Designing an antibody Fv against a glyoxalase superfamily protein

The binder covers a mixed surface on its target, a protein of the glyoxalase/bleomycin resistance protein/dioxygenase superfamily. The patch spans an arginine-bearing helix, a largely nonpolar strand and loops carrying prolines and tryptophans. All structures and binding effects described here are computed, and none is measured in a laboratory.

Target: MTIRRVVPDIRCDDLDGSRRFYGLLGFVEVMNLGWVTTLASPSNPTAQLTLMGEDATAAVHPDMSIEVDDVDAVYATVVAAGAEIVHPLQDEEWGVRRFFVRDPNGQVVNVVGHL

Starting design: VH: QVQLVQSGAEVKKPGSSVKVSCKASGGDLDLYTTGWVRQAPGQGLEWVGSVLPLLDTTNYARKFQGRVTITADKSSNIAYMELTSLRFEDTAVYYCARKQLRTFGYDDDDDDDLKEVWGQGTTVTVSS VL: QSALTQPPSASGSPGQSVTISCTGTYNKVGPYRLVSWYQQHAGKVPKLMIFENSKRPSGVPDRFSGSKSGNTASLTVSGLQAEDEADYYCSSIENSKNILVFGGGTKLTVL

H: and L: mark the binder's heavy and light chains, and unprefixed residues belong to the target. Numbering runs sequentially along each chain. Each variant is built on the best design so far and compared with it, and its swaps are dropped unless predicted binding improves.

What does H:F104Y + L:S96L do? Predicted binding stays about the same. In CDR-H3, tyrosine keeps the phenylalanine's packing against R19, R20 and E29 and adds a hydrogen bond to E29. In CDR-L3, leucine retains the backbone pairing with W94 and trades the serine's other hydrogen bond for packing against M31, L33, W94 and H114. Losses elsewhere, including H:L52 against V30, may offset these gains.

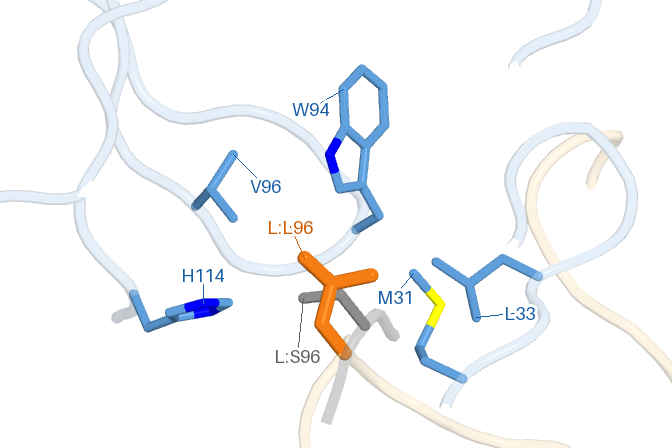
L:S96L beside M31, L33, W94 and H114, with the old side chain gray, the new one orange and target residues blue, as in all close-ups. Throughout, dashed lines are the polar contacts of just the one model drawn; the text goes by what most predictions agree on, which may be fewer bonds.

How does L:E52L + L:S96N fare? The calculation strongly disfavors it, and the binder cannot be placed reliably. L:E52 in CDR-L2 forms a salt bridge with R19, though it also lies near the acidic D16 and E29. Leucine removes both attraction and repulsion, while asparagine puts a larger polar group beside W94. Either swap could be responsible.

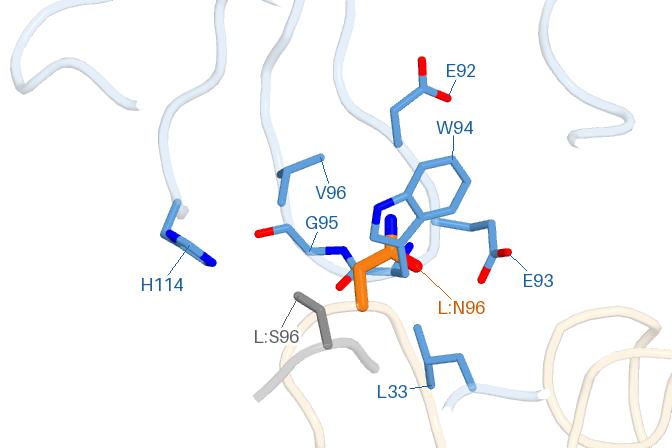
L:S96N laid onto the earlier design's pose, near L33, W94, V96 and H114.

What about H:G105S? Predicted binding hardly moves. This CDR-H3 glycine only grazes R20 and L24, and serine only grazes R20, so there seems to be room for a small side chain but little for it to do. Elsewhere, L:E52 is no longer close to D16 and L:N98 loses its packing against M31.

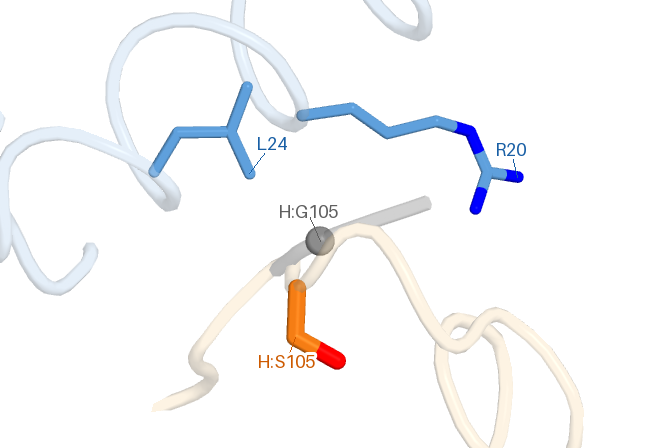
H:G105S beside R20 and L24.

What happens with H:L54Y + L:N98R? Predicted binding is much weaker, with no dependable pose. H:L54 in CDR-H2 rests against P42 and P45, whose nonpolar rings suit leucine. L:N98 in CDR-L3 hydrogen-bonds to the V30 backbone and touches M31. Both replacements are bulkier and arginine adds charge, so crowding at either site is plausible.

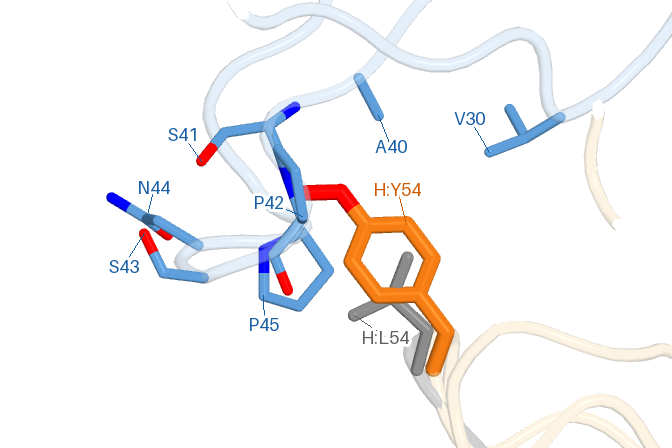
H:L54Y near V30, P42 and P45.

What is the effect of L:R33A? It is disfavored by the calculation, and the pose becomes uncertain. This CDR-L1 arginine lies against the target's L33 and forms a salt bridge with E93. Alanine has neither the reach nor the charge, which probably explains the decline in this setting.

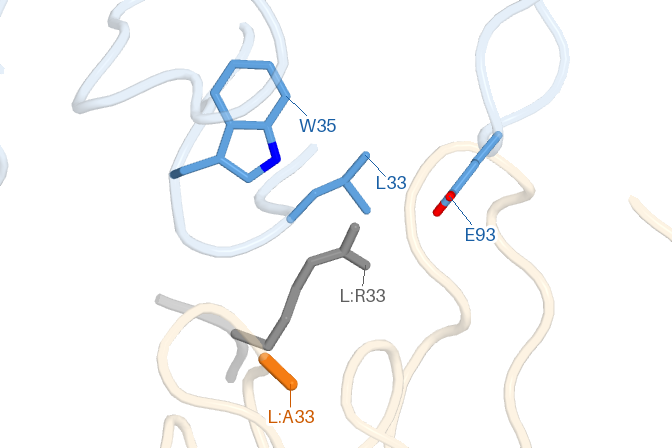
L:R33A near target residues L33, W35 and E93.

Where does H:L55G + H:F104Y lead? To much weaker predicted binding, without a trustworthy pose. H:L55 in CDR-H2 packs against V30 and P45, and glycine removes that side chain while making the loop more flexible. Since H:F104Y also appears in a neutral variant, the missing leucine is the likelier cause.

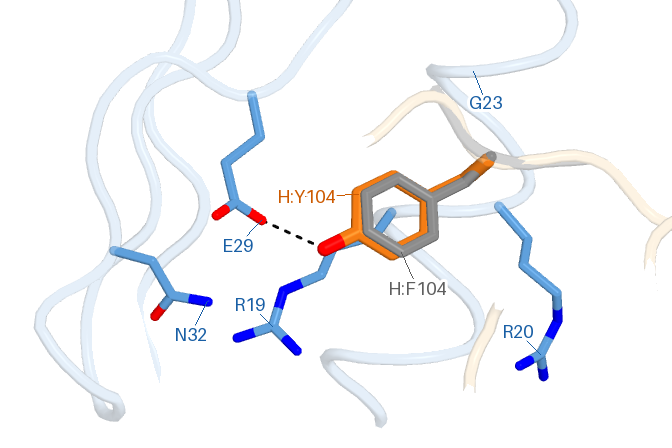
H:F104Y near R19, R20 and E29.

How does L:S96V + L:N98I compare? The calculation finds little difference. Valine keeps the backbone pairing with W94 and packs against W94 and the target's V96 and H114. Isoleucine still touches M31 but lacks the asparagine's hydrogen bond to the V30 backbone, and H:Y106 loses contact with R20. New packing may roughly balance what is given up.

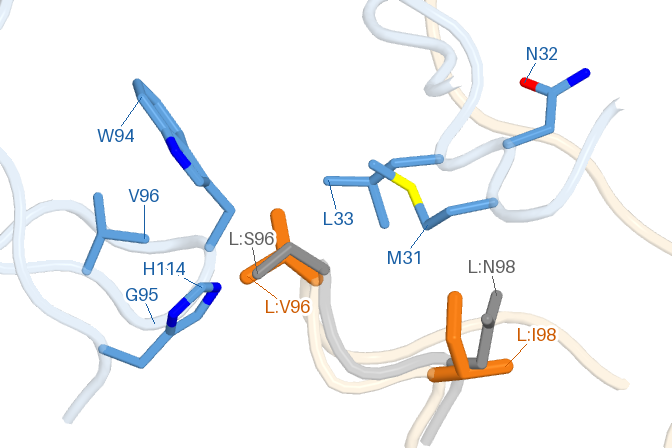
L:S96V and L:N98I near M31, W94, V96 and H114.

What comes of L:Y32I + L:E94P? Predicted binding is far weaker, and no pose is convincing. L:Y32 in CDR-L1 lies against W35, and isoleucine takes away its flat aromatic ring. L:E94 only brushes the target's L33, but proline restricts the backbone and could reshape CDR-L3. The two effects cannot be separated here.

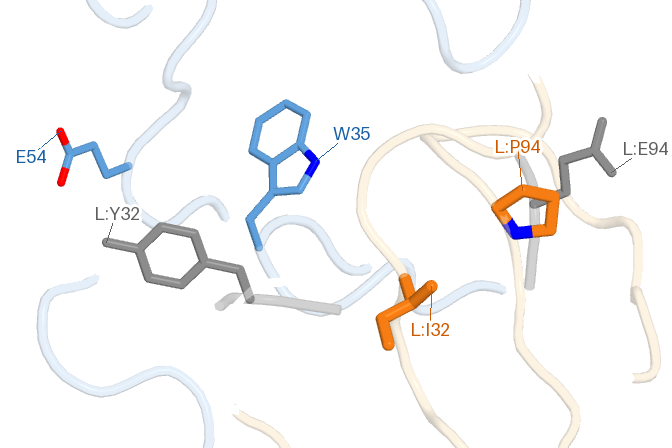
L:Y32I and L:E94P laid onto the earlier design's pose, with W35 and E54 drawn.

How is H:D108I + L:K55R judged? It is heavily disfavored by the calculation, with no reliable placement. H:D108 in CDR-H3 has no lasting contact with the target. L:K55 in CDR-L2 sits near the like-charged R19, and arginine keeps that positive charge. The contacts do not explain so large a drop.

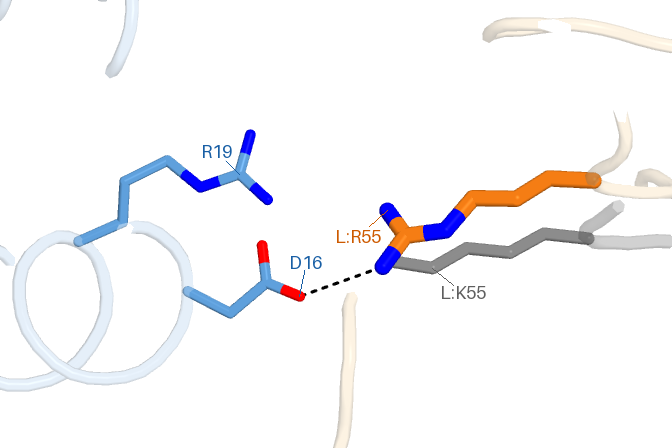
L:K55R near D16 and R19.

What does H:L52K + H:F104N bring? Weaker predicted binding and a doubtful pose. Lysine puts a charge where the CDR-H2 leucine packs against V30, and asparagine removes the ring that lies along R19, R20 and E29. Both swaps trade nonpolar contact for a polar group, so either could be costly.

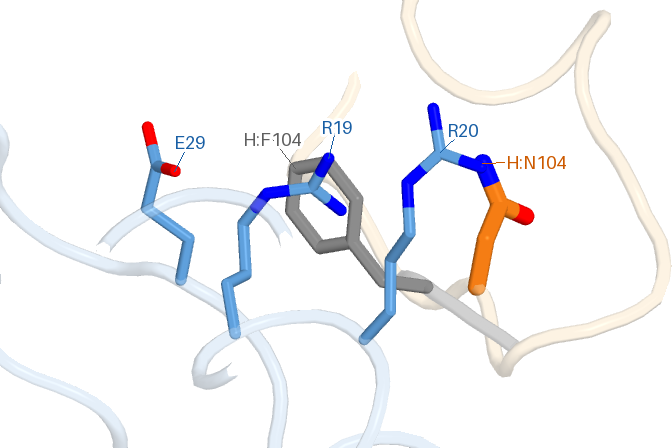
H:F104N near R19, R20 and E29.

What is the result of L:Y32H? Predicted binding is stronger, and this becomes the best design so far. Histidine packs against W35 as tyrosine does, and a backbone-to-backbone hydrogen bond with W35 appears, although L:N98 loses contact with M31. The smaller ring may let CDR-L1 settle more closely against the target loop.

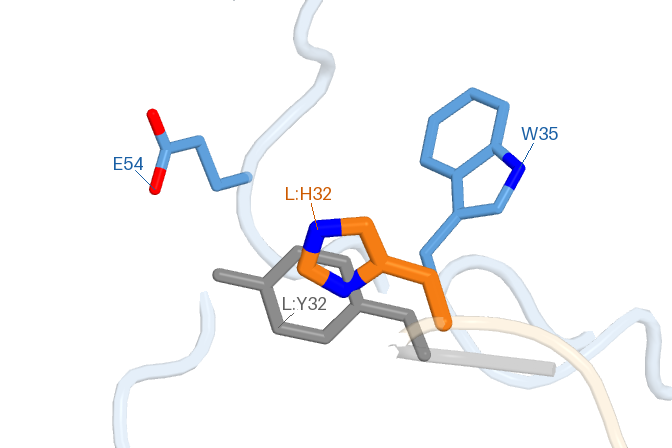
L:Y32H beside W35 and E54.

What follows from H:L31D + H:D112E? Predicted binding is essentially unchanged. H:L31 in CDR-H1 just reaches P42, and aspartate makes no consistent contact. In CDR-H3, H:D112 has a salt bridge with R20 in the starting design but now only skims it, and the longer glutamate restores the bridge. H:R102 also pairs with E29, but L:H32 loses its packing against W35, perhaps cancelling the benefit.

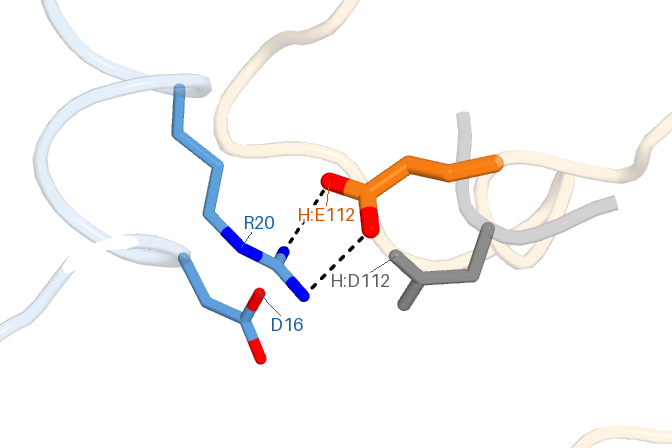
H:D112E near D16 and R20.

How does H:L52M + L:S96I turn out? The calculation favors it, and both swaps join L:Y32H in the best design so far. Methionine keeps the leucine's contact with V30, while H:L101 loses its own. Isoleucine preserves the backbone pairing with W94 and exchanges the serine's other hydrogen bonds, to W94 and by now H114, for packing against M31, W94, V96 and H114. Filling this largely nonpolar hollow could help, but leucine and valine pack there in neutral variants, so neither swap can take sole credit.

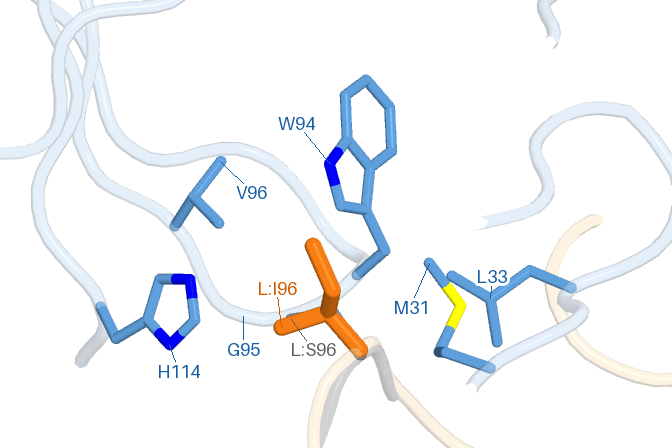
L:S96I among M31, W94, V96 and H114.

What about H:L55A + L:I93E? Predicted binding is far weaker, and the pose is unresolved. Alanine shortens the side chain that meets V30 and P45, while glutamate puts a charge where L:I93 in CDR-L3 packs against the target's L33. Both variants that shrink H:L55 fare poorly, suggesting that its bulk matters, though each carries a second swap.

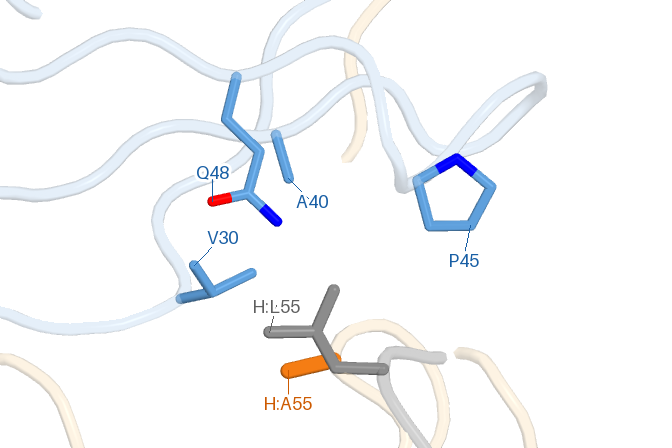
H:L55A laid onto the earlier design's pose, near V30, A40, P45 and Q48.

What does H:L31M + L:K97P change? Predicted binding becomes weaker. Methionine makes fuller contact with P42, but proline loses the hydrogen bond from L:K97 to the L115 backbone and only grazes W94. Next door, L:I96 loses its packing and backbone pairing with W94, and L:N27 no longer packs against E93. Proline probably distorts CDR-L3, outweighing any gain at P42.

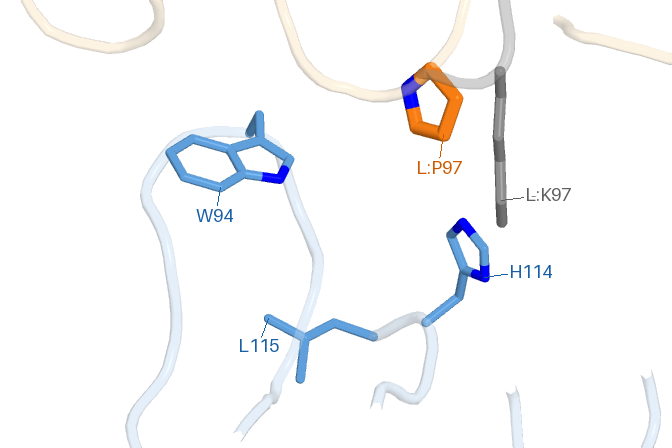
L:K97P near W94, H114 and L115.

How does L:N27K + L:V29N perform? It is favored by the calculation, and both CDR-L1 swaps enter the best design so far. Position 27 goes from packing against E93 to a backbone hydrogen bond with it. Where valine has no regular contact, L:N29 packs against W35 and hydrogen-bonds to D55 and the A56 backbone. L:K28 also reaches T57 and L:K97 packs against H114, while L:H32 loses its backbone bond with W35. The wider polar footprint plausibly explains the gain, which belongs to the pair.

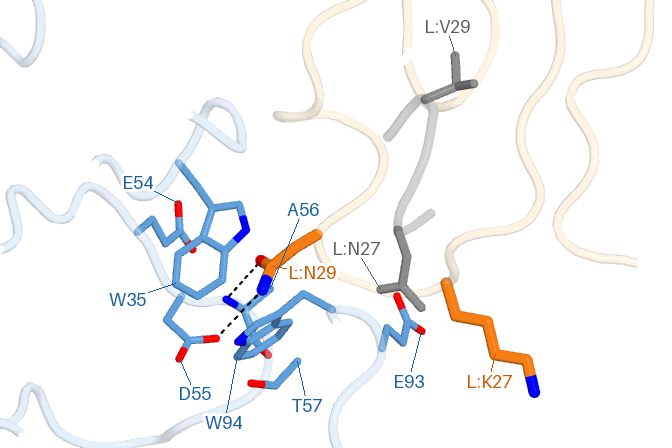
L:V29N and L:N27K, with the old binder laid onto the new pose, near W35, D55, A56, T57 and E93.

What happens with L:H32Y? Restoring tyrosine makes predicted binding weaker, so histidine stays. Both rings pack against W35, and the only contact lost is the distant one between H:Y106 and R20. The calculation thus prefers histidine in both settings. Its backbone bond with W35 is already gone here and cannot be the whole reason, which the contacts leave unclear.

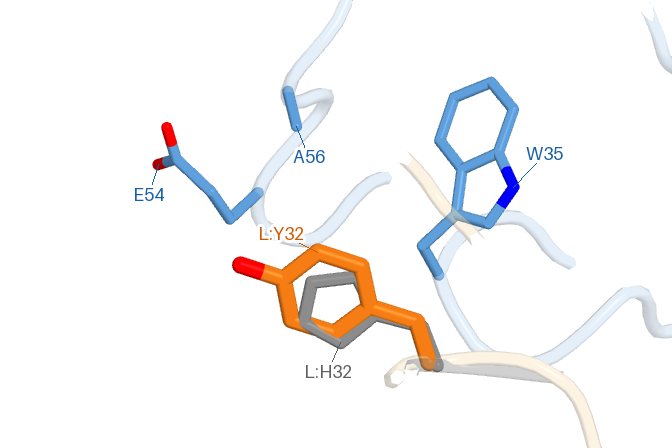
L:H32Y near W35, E54 and A56.

The best design overall carries H:L52M + L:N27K + L:V29N + L:Y32H + L:S96I. Its predicted binding is much stronger than that of the start, with moderate confidence in the modelled interface.

Final design: VH: QVQLVQSGAEVKKPGSSVKVSCKASGGDLDLYTTGWVRQAPGQGLEWVGSVMPLLDTTNYARKFQGRVTITADKSSNIAYMELTSLRFEDTAVYYCARKQLRTFGYDDDDDDDLKEVWGQGTTVTVSS VL: QSALTQPPSASGSPGQSVTISCTGTYKKNGPHRLVSWYQQHAGKVPKLMIFENSKRPSGVPDRFSGSKSGNTASLTVSGLQAEDEADYYCSSIENIKNILVFGGGTKLTVL

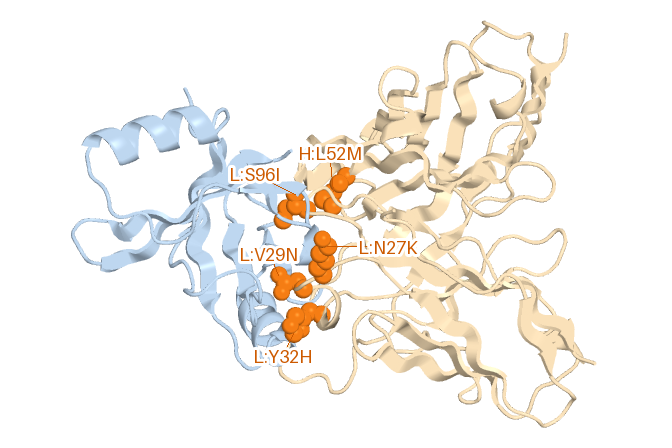
The whole final complex, with the target pale blue, the binder pale orange and side chains that differ from the start as orange spheres.

What does this target want from a binder? The predictions favor sizeable nonpolar side chains at H:52, H:54 and H:55 over V30, P42 and P45, and an aromatic ring at H:104 along R19, R20 and E29. Around the helix, the favored design also keeps H:Y106 against R20 and L24, and L:E52 paired with R19.

In the light chain, the predictions favor histidine over tyrosine at L:32 against W35, the clearest single-swap result. They also favor polar L:N29 reaching D55 and A56, together with L:K27 at E93. CDR-L3 appears best served by nonpolar L:I93 against the target's L33, and by L:I96, introduced with H:L52M, filling the hollow beside W94 while keeping its backbone pairing.

The predictions argue against shrinking H:L55, putting charges at nonpolar contacts and placing proline at L:94 or L:97, although this evidence comes from paired swaps. Trimming L:R33 is disfavored in the starting design, even though its contacts are not prominent in the final model. An added hydrogen bond or salt bridge does not guarantee stronger predicted binding when other contacts are lost.